# Mutating an antibody Fv against 2-iminobutanoate/2-iminopropanoate deaminase

The target is a bacterial 2-iminobutanoate/2-iminopropanoate deaminase: MNQAVHHPELRCENSSEISRPGGHYSHVCMGAGQVFISGQLPIRSDGSQLNDASFEDQARQVLANVDACLACAGVERKNLMQVRIYVTDINNWPAFNALYAEWLGAHRPARAVAGVAQLHFGFAVEVEAVALL

The starting Fv, numbered sequentially along its heavy (H:) and light (L:) chains: VH: EVQLQESGPSLVKPSQTLSLTCSVTGDSISSRSWSWIRKFPGNKLEYMGYIYYGGDTDYHPSLKSRISITRDTSKNQYYLQLNSVTTEDTATYYCARFSGDYWGQGTSVTVSS VL: DIVLTQSPATLSVTPGDSVSLSCRASQSIMTGLHWYQQKSHESPRLLIKYVNKLESGIPSRFSGSGSGTDFTLSINSVETEDFGMYFCQQRLLEPPTFGGGTKLEIK

Co-folded model of the target and the binder:
């Protein structure tokens, strides 16, 4: 009978620069040459929530949290392959896009943007991503 | 308080290179992204390009073959270089923060023999 | 490129009049439309971002509206300091572009 084999390349880790996961997930999981970044919400490292802040402040915090996830995995923004953005009001997309473009510079990874009905805790924006190791 | 100031020649001959400097005070150029914009006679504004806070650049497609935007973070300055100018490059040149909330005073550049 | 068409090219008014300036985009830019003022011998000044969000220090007589392709800048009770050029701008779609401008001048 075959024994179960763990996958030595799979690692799931949490950044010390982001509040601890509030549920059953890790900030990042790495394997098969890729980094998977869990959806980042506008939550500061001390756990304070920006749900009452302006959209732009929430967006900046989310992008900072993605940076922390990238750093945790030892990669940079230029390694991003795919970025998915969820907003509760699609009319905020131009504002997010301006911050996002400045954040990435000339790098243009695959991207999806969707308006969603709600995000946890009444947040305005969430970002998940995939990067290349 | 963020302030930007352009400097450089007011007259450049055709086929030469236009070189301008933007000096920034009140902000670190490595923490934000910065643009060059020009205003032609007749009040037409044109984005020329950007330098992002990470140092990479994007240029208007019509200028891509002859424009260069660079920076010196130790001097808190960024630069425009436009090669092979013609009289069509006569304009007022502005530096500006990417978001458009701060602009330099503008510098008038004439390209003529 | 996204073309922004401003109308009218020139608008002659008396201080105290209320005016509206038009900007039309060649395709939808959603709410990604910004307005600038440029007075004679000055640099452009950002008035309004994202259609209707007034920049700090801009008088409340300025307002903006619109979405998609049609946008309006309104000045309620024009003051003498408001005369000059007004430009719309988009940065949502590459490359960023400006409108041709509307000159607001005293009648």
């Amino acid at each position: 009978m075959n024994q179960a084999v763990h996958h030595p390349e799979l690692r799931c880790e949490n950044s010390s620069e982001i509040s601890r996961p509030g549920g059953h997930y890790s900030h990042v999981c790495m394997g098969a040459g890729q980094v998977f970044i869990s959806g980042q919400l506008p939550i500061r490292s001390d756990g304070s929530q920006l749900n009452d802040a302006s959209f732009e402040d929430q967006a900046r915090q989310v992008l900072a949290n993605v940076d922390a996830c990238l750093a945790c995995a030892g990669v940079e923004r230029k390694n991003l392959m795919q970025v998915r953005i969820y907003v509760t009001d699609i009319n905020n997309w131009p504002a997010f896009n301006a911050l996002y473009a400045e954040w990435l510079g000339a790098h243009r990874p695959a991207r999806a943007v969707a308006g969603v009905a709600q995000l946890h805790f009444g947040f305005a924006v969430e970002v998940e991503a995939v990067a290349l190791l | 308080e963020v302030q930007l100031q352009e400097s450089g020649p007011s007259l450049v001959k055709p086929s030469q290179t236009l070189s301008l400097t933007c000096s920034v005070t009140g902000d670190s150029i490595s923490s934000r992204s910065w643009s060059w914009i020009r205003k032609f006679p007749g009040n037409k504004l044109e984005y020329m390009g950007y330098i992002y806070y990470g140092g990479d650049t994007d240029y208007h497609p019509s200028l891509k073959s002859r424009i260069s935007i660079t920076r010196d973070t130790s001097k808190n300055q960024y630069y425009l270089q436009l090669n092979s100018v013609t009289t069509e490059d006569t304009a007022t040149y502005y530096c500006a923060r990417f978001s458009g909330d701060y602009w330099g005073q503008g510098t008038s550049v004439t390209v003529s023999s | 490129d996204i073309v922004l068409t401003q109308s009218p090219a020139t608008l002659s008014v008396t201080p105290g009049d209320s005016v509206s300036l038009s900007c039309r985009a060649s395709q939808s830019i959603m709410t990604g439309l910004h307005w600038y003022q440029q007075k004679s011998h000055e640099s452009p000044r950002l008035l309004i971002k994202y259609v209707n969000k007034l920049e700090s220090g801009i008088p409340s007589r300025f307002s903006g509206s619109g979405s998609g392709t049609d946008f309006t800048l309104s000045i309620n009770s024009v003051e003498t300091e408001d005369f000059g050029m007004y430009f719309c701008q988009q940065r949502l779609l590459e490359p960023p572009t400006f409108g041709g401008g509307t000159k607001l001048e005293i009648k």

Every structure and effect on binding here was computed by a prediction model, not measured.

## H:Tyr53Ser/H:Gly54Arg/H:Asp58Glu/L:Thr31Ser

In CDR-H2, H:Tyr53 lay against target residues (written without a prefix) Arg77, Glu102 and Trp103, hydrogen-bonding to Arg77 and the Trp103 backbone. H:Gly54 had no stable contact, H:Asp58 formed a salt bridge with Arg108, and L:Thr31 hydrogen-bonded to the Asn91 backbone.

The mutant was a poorer predicted binder than the starting design, which remained the incumbent. The model could not place it reliably, and no one mutation could be blamed.

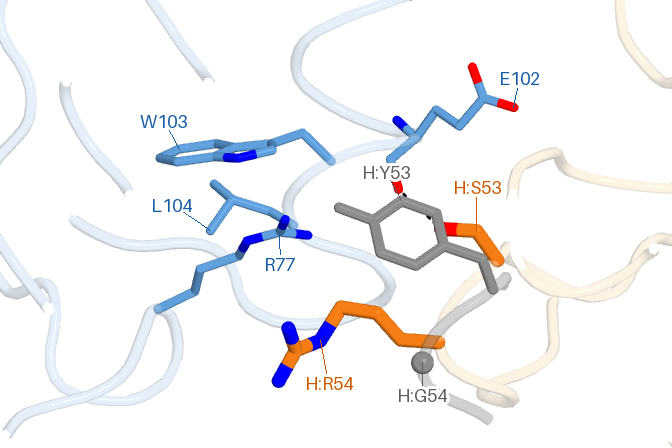
H:Tyr53Ser and H:Gly54Arg, old side chains in gray and new in orange, with target Arg77, Glu102, Trp103 and Leu104 in blue. Dashes in these pictures mark polar contacts in a single prediction; the text follows the consensus of the predictions, so the two can differ.

## H:Tyr53Trp

This mutation enlarged the ring that touched Arg77, Glu102 and Trp103, and removed its hydroxyl. Predicted affinity was lower, so the incumbent stayed. The binding geometry was uncertain, but the bulkier indole may have been hard to accommodate.

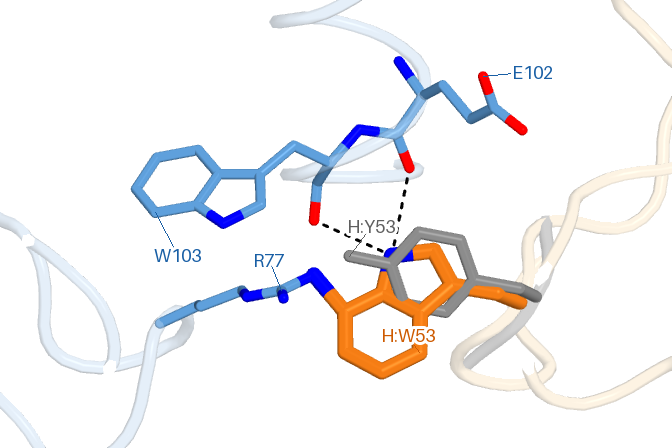
H:Tyr53Trp with target Arg77, Glu102 and Trp103.

## H:Tyr52His/H:Tyr53Glu/L:Met30Phe/L:Tyr50Leu

Besides H:Tyr53, this mutant replaced H:Tyr52, which rested on Glu102 and Gly105, and two light-chain residues facing a helical patch. L:Met30 touched Ile90, Trp93 and Pro94, while L:Tyr50 covered Pro94 and Ala95.

It ranked far lower and was dropped. No dependable pose emerged. Reshaping four packing residues across both chains may have disturbed too much at once.

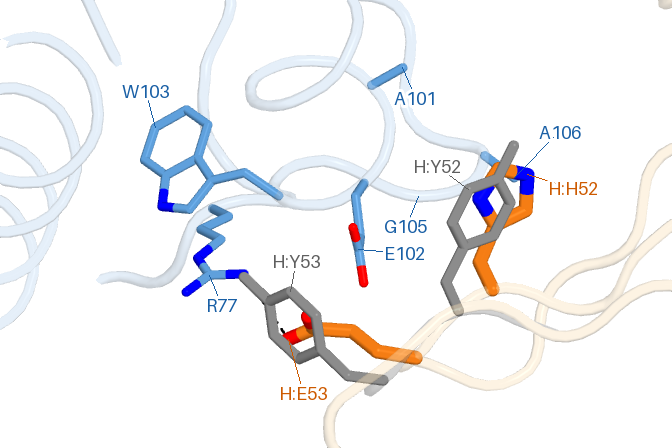
H:Tyr52His and H:Tyr53Glu with target Arg77, Ala101, Glu102, Trp103, Gly105 and Ala106.

## H:Ile29Val/H:Gly54Met/L:Ile29Val/L:Leu93Glu

Of the four original residues, only L:Ile29 in CDR-L1 reached the target, grazing Pro94. H:Ile29, H:Gly54 and L:Leu93 had no consistent contacts.

This mutant was predicted to bind more tightly and became the incumbent, carrying all four mutations forward. H:Met54 brushed Trp103 and Leu104, L:Val29 still grazed Pro94, and the other two stayed clear. Meanwhile H:Tyr53 lost its Glu102 packing and its hydrogen bond to Trp103. The methionine may have added useful nonpolar contact, but its contribution was not isolated.

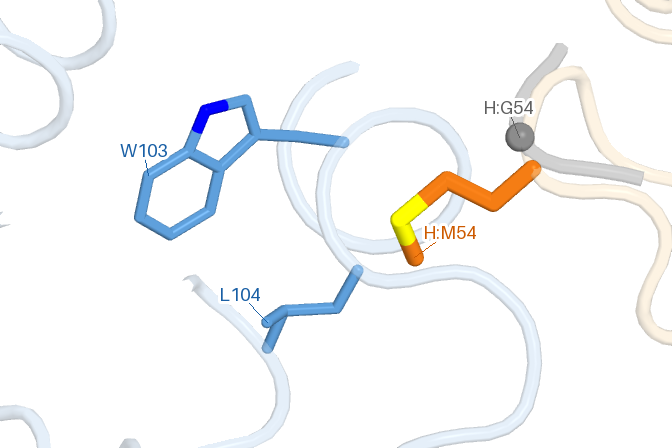
H:Gly54Met with target Trp103 and Leu104.

## H:Tyr52Arg

The CDR-H2 tyrosine lay across Glu102 and Gly105, where a target helix gives way to a loop. With arginine there, predicted affinity was far lower, and the tyrosine was retained. The model found no convincing arrangement. Although arginine could in principle pair with Glu102, this surface probably suited a flat ring better than a flexible, charged chain.

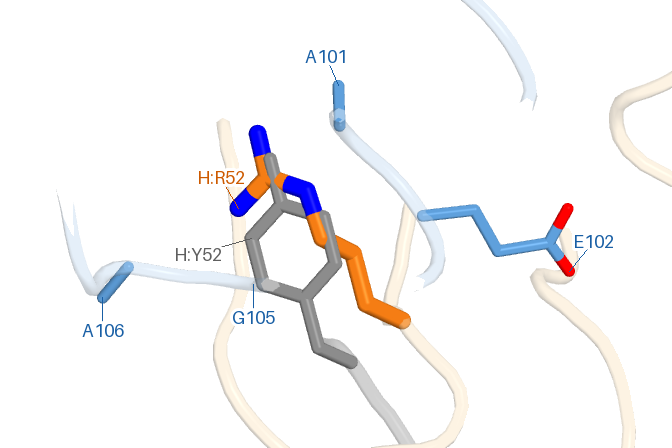
H:Tyr52Arg with target Ala101, Glu102, Gly105 and Ala106.

## H:Ser31Arg

H:Ser31, in CDR-H1, made no lasting contact with the target. The mutant ranked about level with the incumbent and was not adopted. H:Tyr53 regained its packing against Glu102, but the arginine found no partner, which likely explained why its charge mattered so little.

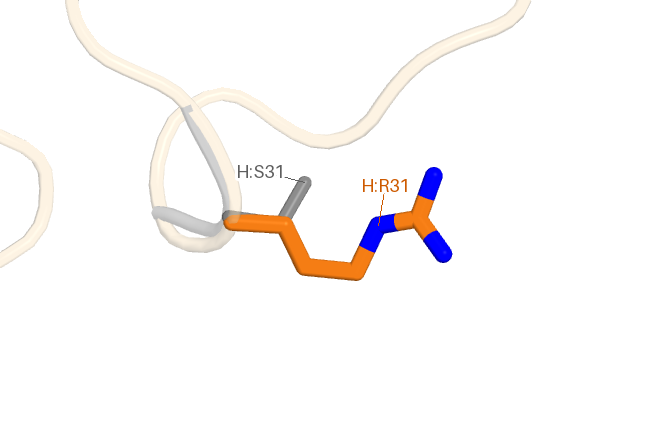
H:Ser31Arg, with no target residue near enough to draw.

## H:Met54Tyr

The methionine only skimmed Trp103 and Leu104. Swapping it for tyrosine was expected to hurt, so the incumbent held.

The new ring packed against Arg77 and Leu104 and hydrogen-bonded to Arg77. However, H:Asp56 lost its contact with Gly105 and its hydrogen bond to the Ala106 backbone. The rigid ring may have gained its contacts by pulling a more valuable neighbor out of position.

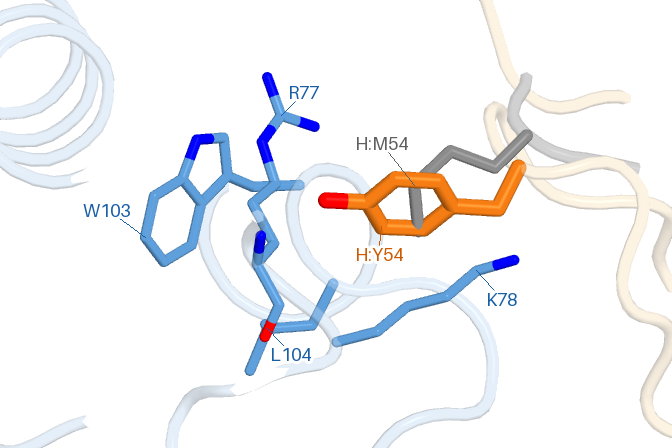
H:Met54Tyr with target Arg77, Lys78, Trp103 and Leu104.

## L:Leu92Gln

In CDR-L3, L:Leu92 sat against Pro94. The glutamine mutant was predicted to bind more weakly and was set aside. Its placement was unresolved, but a proline ring offers no hydrogen-bonding partner to an amide, so the nonpolar leucine was plausibly the better match.

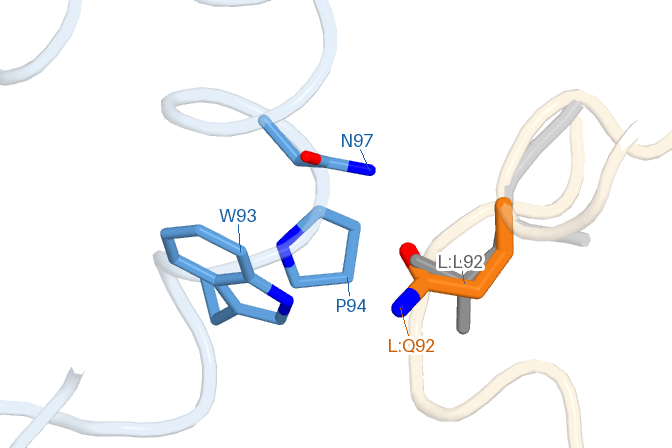
L:Leu92Gln with target Trp93, Pro94 and Asn97.

## H:Tyr53Ser

In the incumbent, H:Tyr53 touched only Arg77, through packing and a hydrogen bond. Shrinking it to serine gave a better predicted binder and a new incumbent.

The serine had no steady contact of its own. Instead, H:Arg32 gained a salt bridge with Glu102 and H:Asp58 began packing against Ala106, while H:Ser33 lost one hydrogen bond to Glu102. Removing the ring may have let the heavy-chain loops settle more favorably, consistent with the lower ranking of the bulkier tryptophan. The first mutant had also contained this serine, but with different neighbors, so it had not been a clean test.

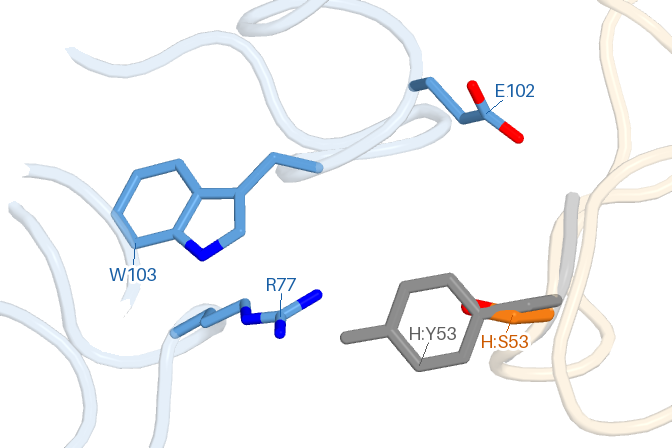
H:Tyr53Ser with target Arg77, Glu102 and Trp103.

## H:Asp56Gly

This CDR-H2 aspartate nestled against Ala106 in the target loop and hydrogen-bonded to its backbone. The glycine mutant was a far poorer predicted binder and was discarded. It could not be positioned with confidence. Deleting the side chain probably removed an anchor and may also have loosened CDR-H2, in line with the decline seen when H:Met54Tyr broke the same hydrogen bond.

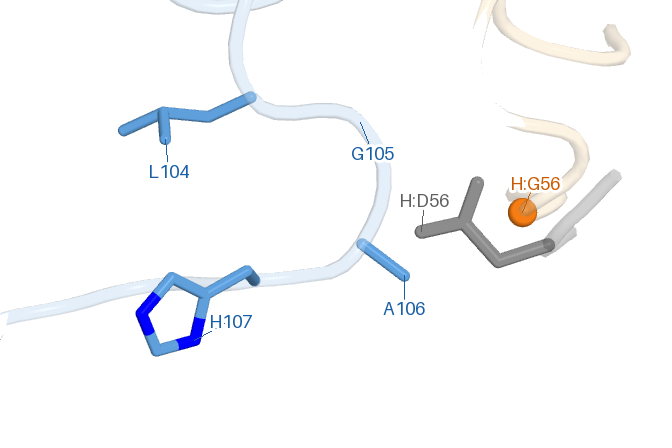
H:Asp56Gly with target Leu104, Gly105, Ala106 and His107.

## L:Val51Ala

L:Val51 belonged to CDR-L2 but did not regularly touch the target. Predicted affinity was essentially unchanged with alanine, and the valine stayed. The alanine made no contact either, suggesting that this position had little role in the interface.

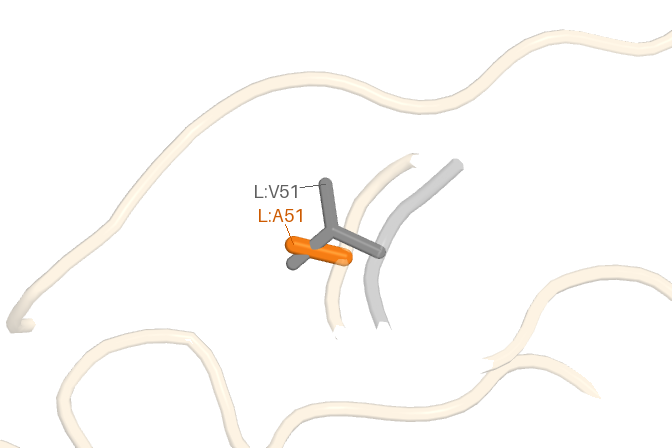
L:Val51Ala, with no target residue within drawing range.

## H:Phe98Lys

The CDR-H3 phenylalanine leaned on Glu102. The lysine mutant ranked lower, leaving the incumbent in place.

Rather than pairing with Glu102, the lysine only grazed Ala101. The H:Arg32 salt bridge disappeared, as did the packing of H:Ser33 and H:Tyr52 against Glu102. The ring seemed to help organize this cluster, a job that a complementary charge did not take over.

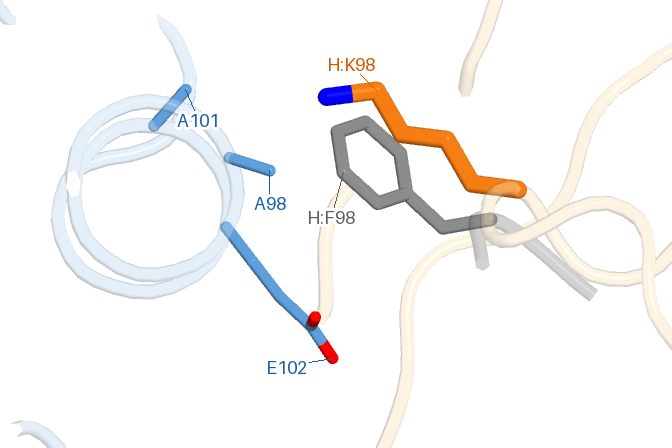
H:Phe98Lys with target Ala98, Ala101 and Glu102.

## H:Ser33Ala

In CDR-H1, H:Ser33 packed against Glu102 and hydrogen-bonded to it through its own backbone. Alanine was expected to help, and this mutant became the incumbent.

Both interactions survived, so the contacts alone did not explain the gain. The serine's other hydrogen bond to Glu102 had already vanished with H:Tyr53Ser, and removing an unused hydroxyl may have made the position cheaper to bury.

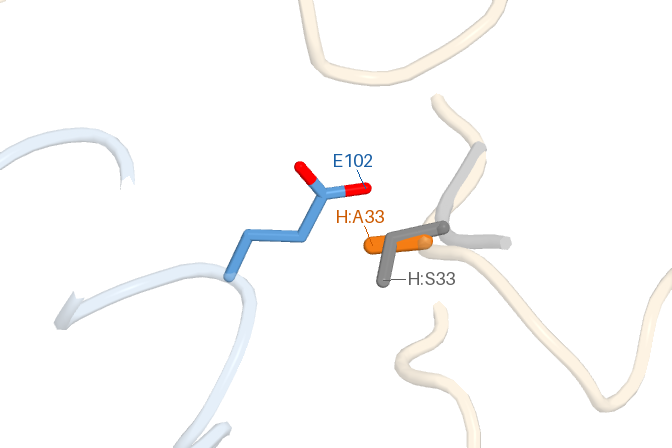
H:Ser33Ala with target Glu102.

## H:Asp58Arg

H:Asp58 touched Ala106 and formed a salt bridge with Arg108 in the same target loop. With the charge reversed, the mutant was predicted to bind much more weakly and was not kept.

The new arginine sat close to Arg108, so repulsion was the likely cause. The changes spread: H:Arg32 traded its Glu102 salt bridge for packing against Glu102 and Arg60, H:Tyr52 shifted from Ala106 to Ala101, and H:Phe98 left Glu102.

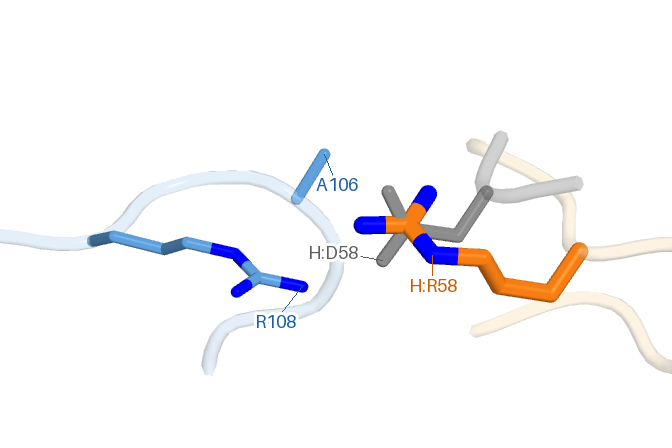
H:Asp58Arg with target Ala106 and Arg108.

## The final design

The best design carried H:Ile29Val/H:Ser33Ala/H:Tyr53Ser/H:Gly54Met/L:Ile29Val/L:Leu93Glu. It was a far better predicted binder than the start, although its modelled interface was only moderately confident.

Its sequence: VH: EVQLQESGPSLVKPSQTLSLTCSVTGDSVSSRAWSWIRKFPGNKLEYMGYIYSMGDTDYHPSLKSRISITRDTSKNQYYLQLNSVTTEDTATYYCARFSGDYWGQGTSVTVSS VL: DIVLTQSPATLSVTPGDSVSLSCRASQSVMTGLHWYQQKSHESPRLLIKYVNKLESGIPSRFSGSGSGTDFTLSINSVETEDFGMYFCQQRLEEPPTFGGGTKLEIK

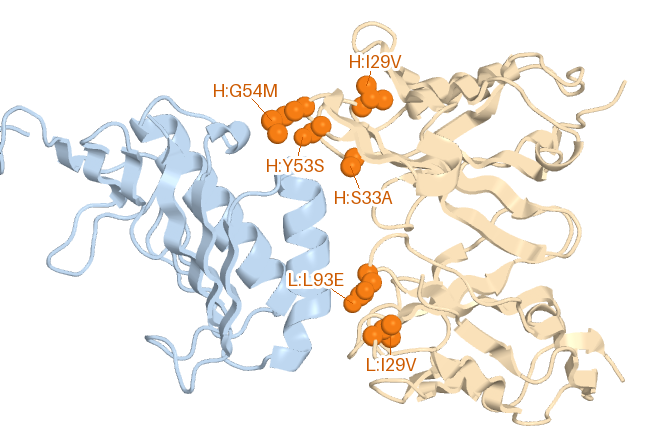
The whole final complex, target in pale blue and binder in pale orange, with side chains that differ from the start as orange spheres.

## What this target wants from a binder

The predictions favored a heavy chain gripping Glu102 and the loop beyond it. Around Glu102, that meant a salt bridge from H:Arg32, an aromatic ring at H:98, and a small residue at H:33, with alanine preferred to serine. Along the loop, it meant H:Tyr52 against Gly105 and Ala106, H:Asp56 bonded to the Ala106 backbone, and an acidic H:58 opposite Arg108. Nearby, they preferred a small serine at H:53 alongside a flexible H:Met54, which ended up against Arg77.

On the light chain, they favored nonpolar cover for Pro94 from L:Leu92, accompanied by L:Met30 and L:Tyr50 over the surrounding patch. L:Thr31 hydrogen-bonded to the Asn91 backbone, and framework L:Lys49 paired with Glu56. These last four binder residues were never tested individually.

The predictions argued against positive charges replacing the rings at H:52 and H:98, a bulkier residue at H:53, tyrosine at H:54, glycine at H:56, a polar amide at L:92, and a like charge facing Arg108.